The binder covers a patch of bacterial 6-phosphogluconate phosphatase where a loop runs into a helix, with another helix alongside. The loop presents a tryptophan, a proline and an aspartate, while the helices offer a mix of nonpolar and polar groups.

Target sequence: MIDRCLIFDLDGTLVDSEPLCSQAFLDLLPEINLPLSELMKRFRGRKLSGILADIESILERSLPDSFERDYRARVDQLFKTELEAFPGVIAALSEISAPMCIASSGPKAKIESALEKTGLKSFFGSRIFSSYEAGIWKPDPGLFLHAAQVMQFSPERCVVVEDSEVGICAAKTAGMSVLMFCDQPDHEATAETFGSYRQLPRVLSSMPSKP

Starting minibinder, 66 residues: DDDDEEASSLWIRLHLLSQLPDTPRVQRRIRRVARRLRRFYRNSPERPRLYDDFFRRRFGIDEDFD

Predicted structure:
Amino acid sequence: MIDRCLIFDLDGTLVDSEPLCSQAFLDLLPEINLPLSELMKRFRGRKLSGILADIESILERSLPDSFERDYRARVDQLFKTELEAFPGVIAALSEISAPMCIASSGPKAKIESALEKTGLKSFFGSRIFSSYEAGIWKPDPGLFLHAAQVMQFSPERCVVVEDSEVGICAAKTAGMSVLMFCDQPDHEATAETFGSYRQLPRVLSSMPSKP
Amino acid sequence: DDDDEEASSLWIRLHLLSQLPDTPRVQRRIRRVARRLRRFYRNSPERPRLYDDFFRRRFGIDEDFD
């Protein structure tokens, strides 16, 4: 573990934010008339501009120029009152002595606010890598490669914790080890997946050492 | 937009190719995808350096992306 760097995605991985992000669309656009779960599946891990294009196609109309601003404001409201870390995250991160950082598709200020709100900020400090700052979005591996470079670890020594298909694709393309978080408490943990953060320290200990 | 979707598709295709046995045919397909990705990043201020080392180390591609 000391010879590895952990790179955590934030949304859907450490904090249970994806339902709130999708709810904000329903709050602003009640005419979408799709279940929350369907929106979550469609939008998971994607860049907002692509999501907005899909919504315009669903509605068969353009969204107002102000919509992105209004959406982000609604998400901020929901995060302020309802955002929580997944159960067991704080305990798991407290057991892990490896260097760790955040690599997220969100703006840096929003990442920091989410970490503060959920009590996670002290684990990561300034080791936060944002797609908006880097100009690189998943499934492009560049965000993880950049994080590894700044953390001074080769990709082979990095373990990415992710919940999304695009994030897993980015990490595997980068040549990094990947642990997929599946938010299902009954999920049987493997060397590649886990369903509860109570499992994470054990799963990390069972991963192969460097060759 | 269309360029963003093409780049994302090329990264996904590169990932899928990386799961295949390392044969000359697979390597030629990887090089073709890498060249198409270079087109999207030619004018990026930081990405060419990051990706030159990455393609060399990850896929054995010696070509300069600058």

At the start, S8, W11 and H15 in the binder's first helix lie across target P139, D140, C169 and their neighbours. Its third helix runs from target I136 past L145 to G175. Every structure and every verdict on binding here comes from computation, not measurement.

## Trial 1: D4Y

Does D4Y tend to improve or spoil binding to the target?

Result: It is predicted to improve it.

Aspartate, early in the binder's first helix, has no lasting contact with the target. Tyrosine rests against target K47 and W137 and hydrogen-bonds to the backbone of K138. Its ring and hydroxyl probably suit a loop offering both nonpolar surface and exposed backbone. This variant becomes the current lead.

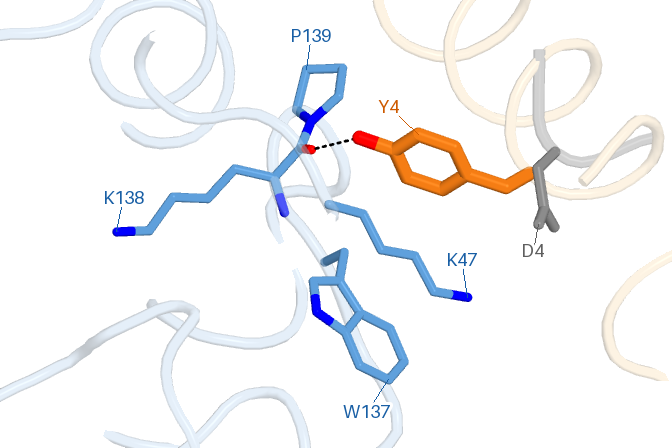
D4Y beside target K47, W137, K138 and P139, with the old side chain gray, the new one orange and target residues blue. In every panel, a dashed line is a polar contact in that particular model; a bond that most other predictions lack is treated as absent in the text.

## Trial 2: Y51Q

What effect does Y51Q have on affinity?

Result: Predicted affinity decreases.

In the binder's third helix, Y51 hydrogen-bonds to target D140 and lies against G142. Glutamine keeps neither contact, and binder L50 loses target L145. Although glutamine can donate hydrogen bonds, it may lack the reach and flat face needed here. Y51 stays.

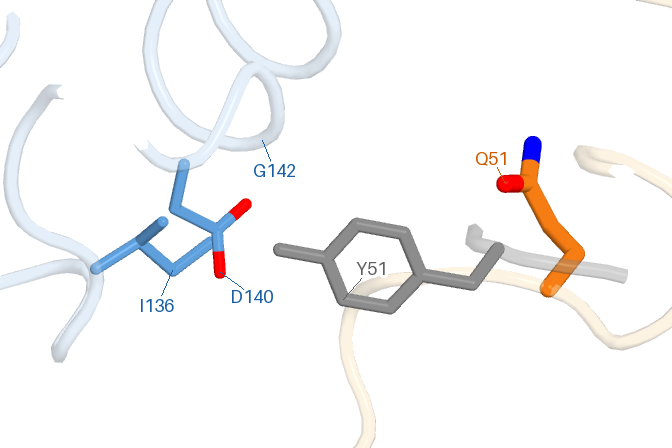
Y51Q with target I136, D140 and G142.

## Trial 3: L50Y

Should we expect L50Y to boost binding?

Result: No, expect a decline.

The third-helix leucine meets target L145, a natural nonpolar pairing. Tyrosine sits against H146 and Q149 instead. Binder Y51 gains a hydrogen bond to the target's G142 backbone, but binder F54 and R58 lose their packing against T173 and G175, respectively. The larger ring may unsettle the helix's fit, and the replacement is dropped.

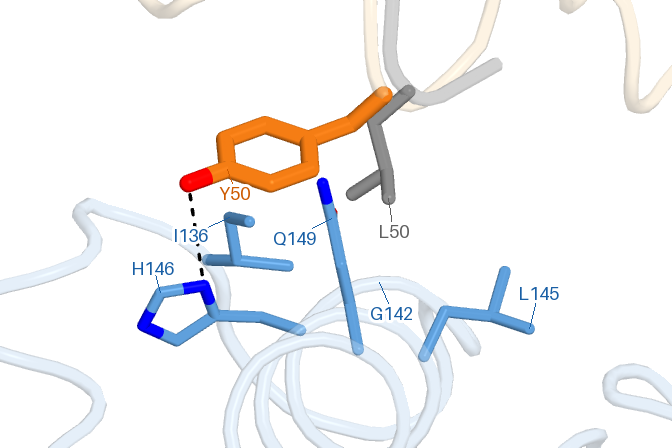
L50Y near target L145, H146 and Q149.

## Trial 4: R58T

Is the R58T variant a stronger binder?

Result: No, it is predicted to be far weaker.

From the binder's third helix, R58 hydrogen-bonds to the backbone of target K172 and T173 and touches G175. Threonine loses all of this. Backbone carbonyls at the end of a helix welcome a positively charged donor, and threonine is uncharged and probably too short to reach them. R58 is retained.

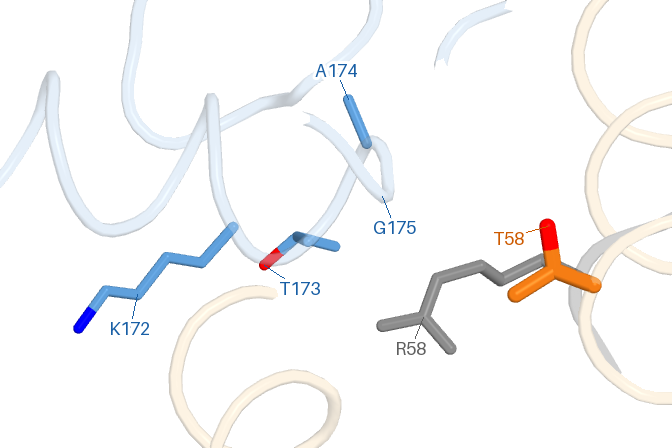
R58T beside target K172, T173, A174 and G175.

## Trial 5: A7R

How would you summarise the consequence of A7R for binding?

Result: Enhanced binding is predicted.

Neither alanine nor arginine at this first-helix position holds a contact with the target, so the contacts do not explain the gain. Arginine might offset the binder's acidic N-terminal stretch, but that is conjecture. A7R joins D4Y in the current lead.

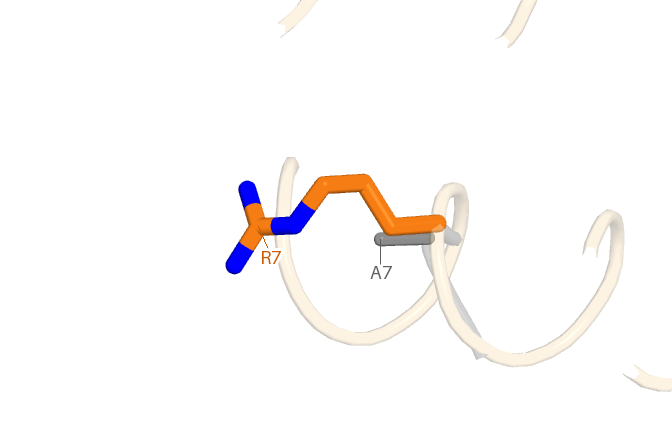
A7R, with no target residue close enough to be drawn.

## Trial 6: Y51K

Should Y51K be avoided?

Result: Yes, modelled binding drops.

Lysine gives up tyrosine's hydrogen bond to target D140 and its packing against D140 and G142, forming no stable salt bridge in return. Binder W11 also loses its bond to D140, while L50 and F54 part from target L145 and T173, respectively. As with glutamine, a flexible polar chain seems a poor substitute for the ring. The current lead keeps Y51.

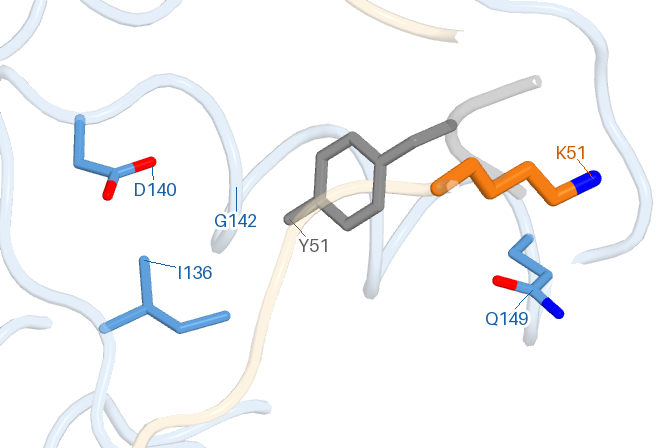
Y51K with target I136, D140, G142 and Q149.

## Trial 7: H15Y

Can you tell whether H15Y tends to improve or spoil binding?

Result: In the predictions, it seems to do neither.

Histidine and tyrosine both lie against target C169 and K172 from the binder's first helix, suggesting that either ring can cover this surface. Binder W11 loses its hydrogen bond to target D140, and F54 its contact with target A174, without evident net cost. H15 stays.

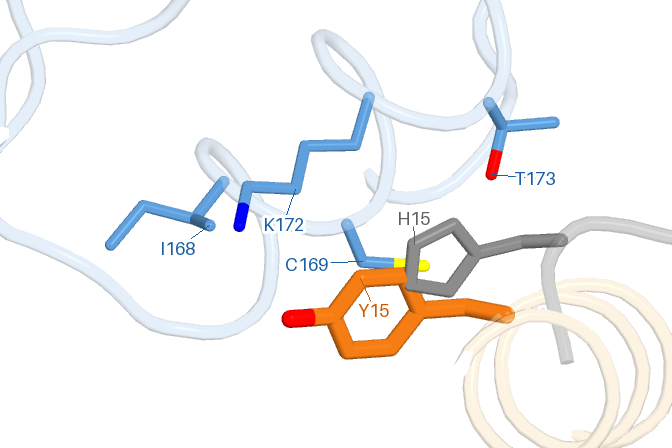
H15Y near target I168, C169, K172 and T173.

## Trial 8: I12V

How does I12V affect affinity for the target?

Result: There is no discernible effect on computed affinity.

Valine is a carbon smaller than isoleucine, yet from the binder's first helix it still reaches target P139. Either branched, nonpolar side chain appears sufficient against the proline ring. The current lead keeps I12.

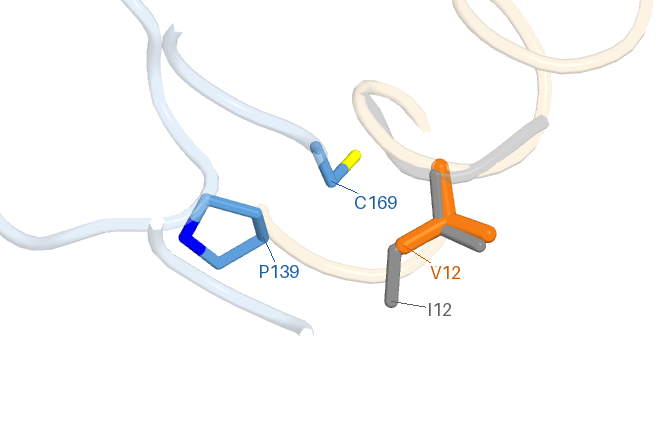
I12V beside target P139 and C169.

## Trial 9: R47Q/L50Y

Should we expect a boost from R47Q/L50Y?

Result: No, binding is expected to decline.

Both replacements fall in the binder's third helix. Glutamine loses arginine's contact with target I136, and tyrosine again trades L145 for H146 and Q149. Binder W11's bond to target D140 also goes. Since L50Y is unfavorable alone, the share due to R47Q is unclear. Neither is carried forward.

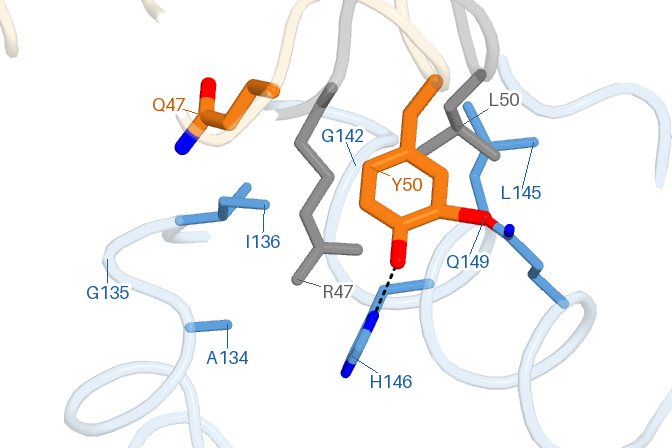
R47Q/L50Y with target I136, L145, H146 and Q149.

## Trial 10: S8W/L50W

Does S8W/L50W make a stronger binder?

Result: No, the prediction is a much weaker one.

In the binder's first helix, W8 keeps serine's contact with target P139 and adds V166. In the third, W50 keeps target L145 and adds G142. Binder I12 also reaches target C169. However, binder Y4 loses its hold on W137 and K138, and W11 its bond to D140. The added bulk may displace the first helix from the target loop, though neither tryptophan can be blamed individually. Both are discarded.

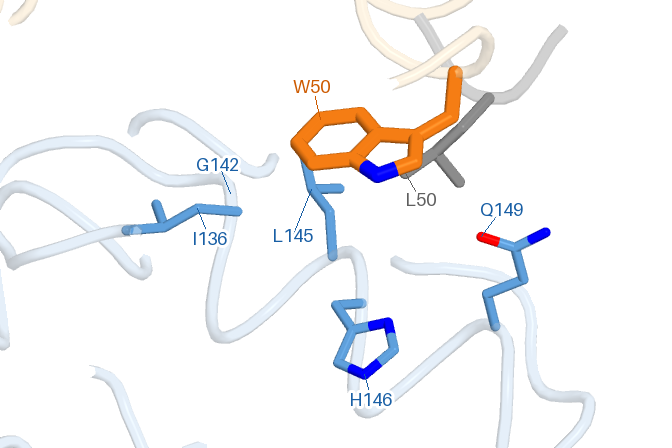
L50W near target G142, L145, H146 and Q149.

## Trial 11: L50H

In brief, what does L50H mean for binding?

Result: Reduced binding, as modelled.

Histidine retains leucine's contact with target L145, adds H146 and hydrogen-bonds to Q149. Binder Y51 also gains a bond to the target's G142 backbone. These contacts alone do not explain the decline. Perhaps partly burying a polar ring costs more than the new bonds repay. L50 remains.

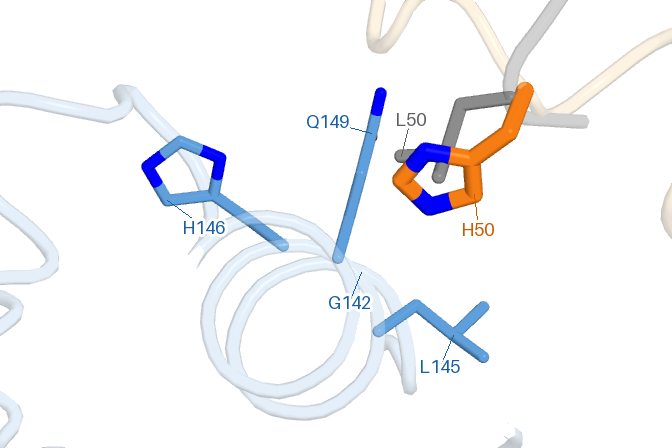
L50H beside target G142, L145, H146 and Q149.

## Trial 12: Y4D/H15F

Is Y4D/H15F a pair to avoid?

Result: Yes, predicted binding drops.

Returning binder position 4 to aspartate removes the packing against target W137 and the bond to the K138 backbone. Further along the first helix, phenylalanine covers target C169 and K172 as histidine does. Given trial 1, the missing tyrosine is the likelier cause. The current lead is unchanged.

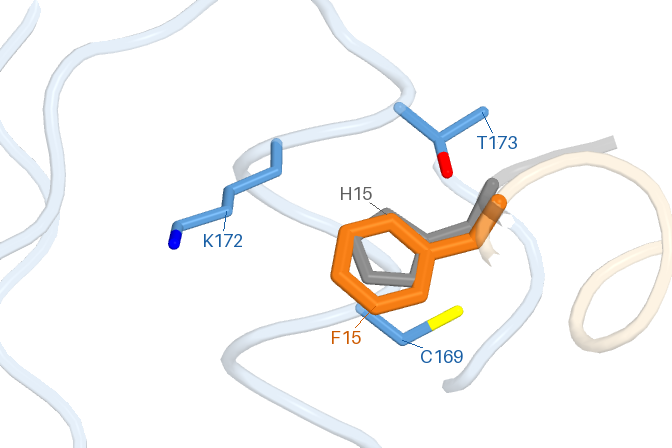
H15F with target C169, K172 and T173.

## Trial 13: Y4I/I12T

Would you say Y4I/I12T tends to improve or spoil binding?

Result: It is predicted to spoil it.

Isoleucine at binder position 4 keeps none of tyrosine's contacts with target W137 and K138, so nonpolar character alone seems insufficient. The more polar T12 only grazes target P139 and C169, whereas I12 sits against P139. Binder R58 also loses its bond to target K172. The replacements' effects cannot be separated, and neither is kept.

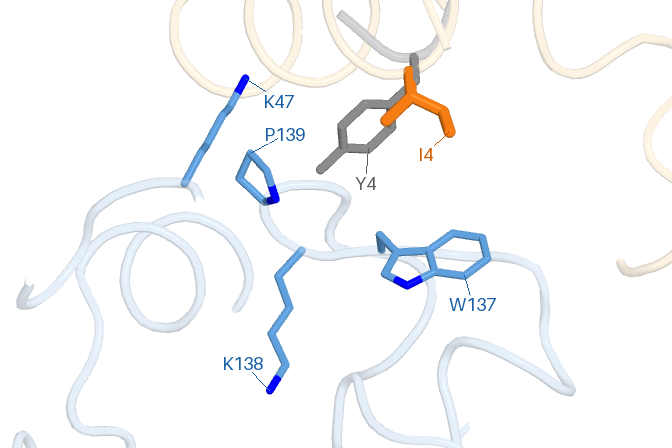
Y4I near target K47, W137, K138 and P139.

## Trial 14: F54L

How would you evaluate the effect of F54L on affinity?

Result: Predicted affinity shows no discernible change.

In the third helix, F54 touches target P141, L145, T173 and A174, while leucine keeps only L145 and A174. Elsewhere, binder D1 and E5 gain salt bridges to target K47 and R46, respectively, and Y4 hydrogen-bonds to the target's K47 backbone. These gains may balance the smaller footprint. F54 stays.

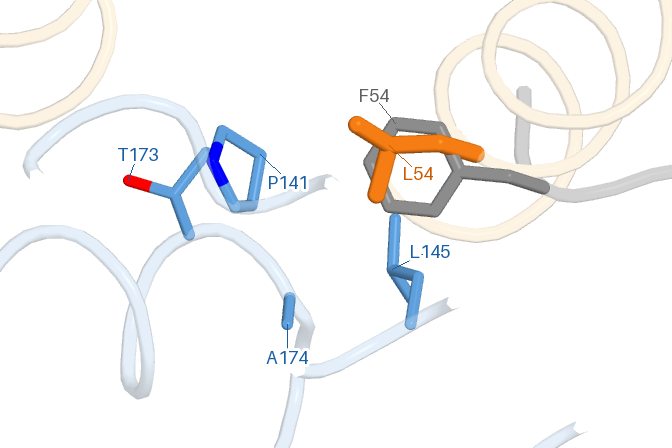
F54L beside target P141, L145, T173 and A174.

## Trial 15: R47K/P48R

Should we expect R47K/P48R to boost binding?

Result: Yes, the prediction makes a boost likely.

Lysine at binder position 47 preserves arginine's contact with target I136 and adds a hydrogen bond to the G135 backbone. Position 48 has no persistent target contact before or after, though removing proline could steady the third helix. Either replacement may be responsible, and both enter the current lead.

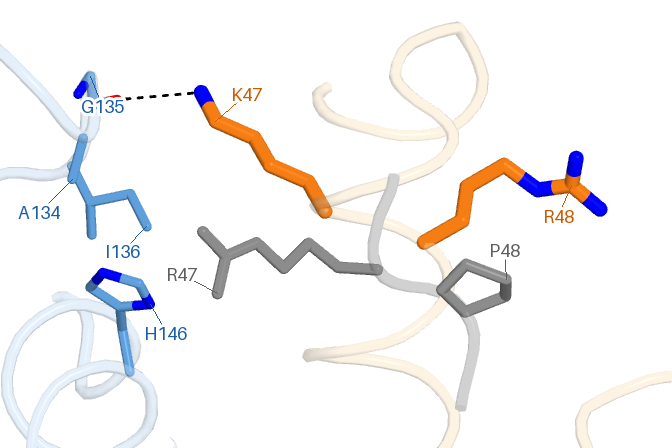
R47K/P48R with target A134, G135, I136 and H146.

## What this target wants

The best design overall carries D4Y/A7R/R47K/P48R. It is predicted to bind far better than the start, and its interface is modelled with confidence.

Final sequence: DDDYEERSSLWIRLHLLSQLPDTPRVQRRIRRVARRLRRFYRNSPEKRRLYDDFFRRRFGIDEDFD

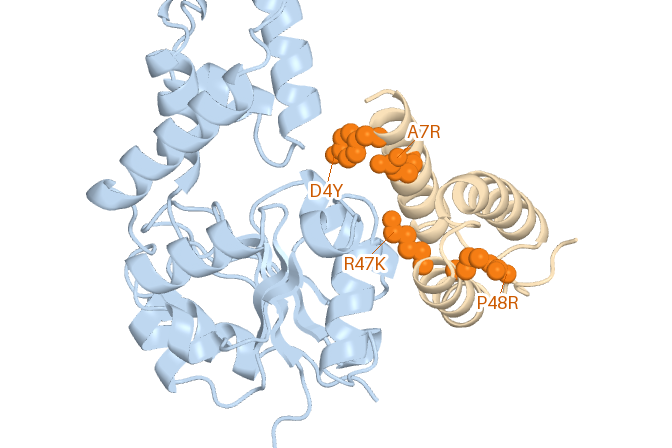
The whole final complex, with the target pale blue, the binder pale orange and side chains that differ from the start as orange spheres.

On the binder's first helix, the predictions favor tyrosine at position 4, against target W137 and the K138 backbone. W11, never varied, spans target P139, D140, P141 and T173. Position 12 accepts isoleucine or valine against target P139, and position 15 accepts histidine or tyrosine against C169 and K172. Arginine at 7 is favored without a direct contact.

On the third helix, they favor leucine at 50 against target L145, tyrosine at 51 bonded to D140, phenylalanine or leucine at 54, and especially arginine at 58, reaching the backbone of target K172 and T173. Binder K47 and R48 are favored as a pair.

The predictions argue against shortening binder R58 to threonine, exchanging Y51 for a flexible polar chain, giving up Y4, putting tyrosine or histidine at 50, or placing tryptophans at both 8 and 50. On this surface, extra contacts do not by themselves mean stronger predicted binding.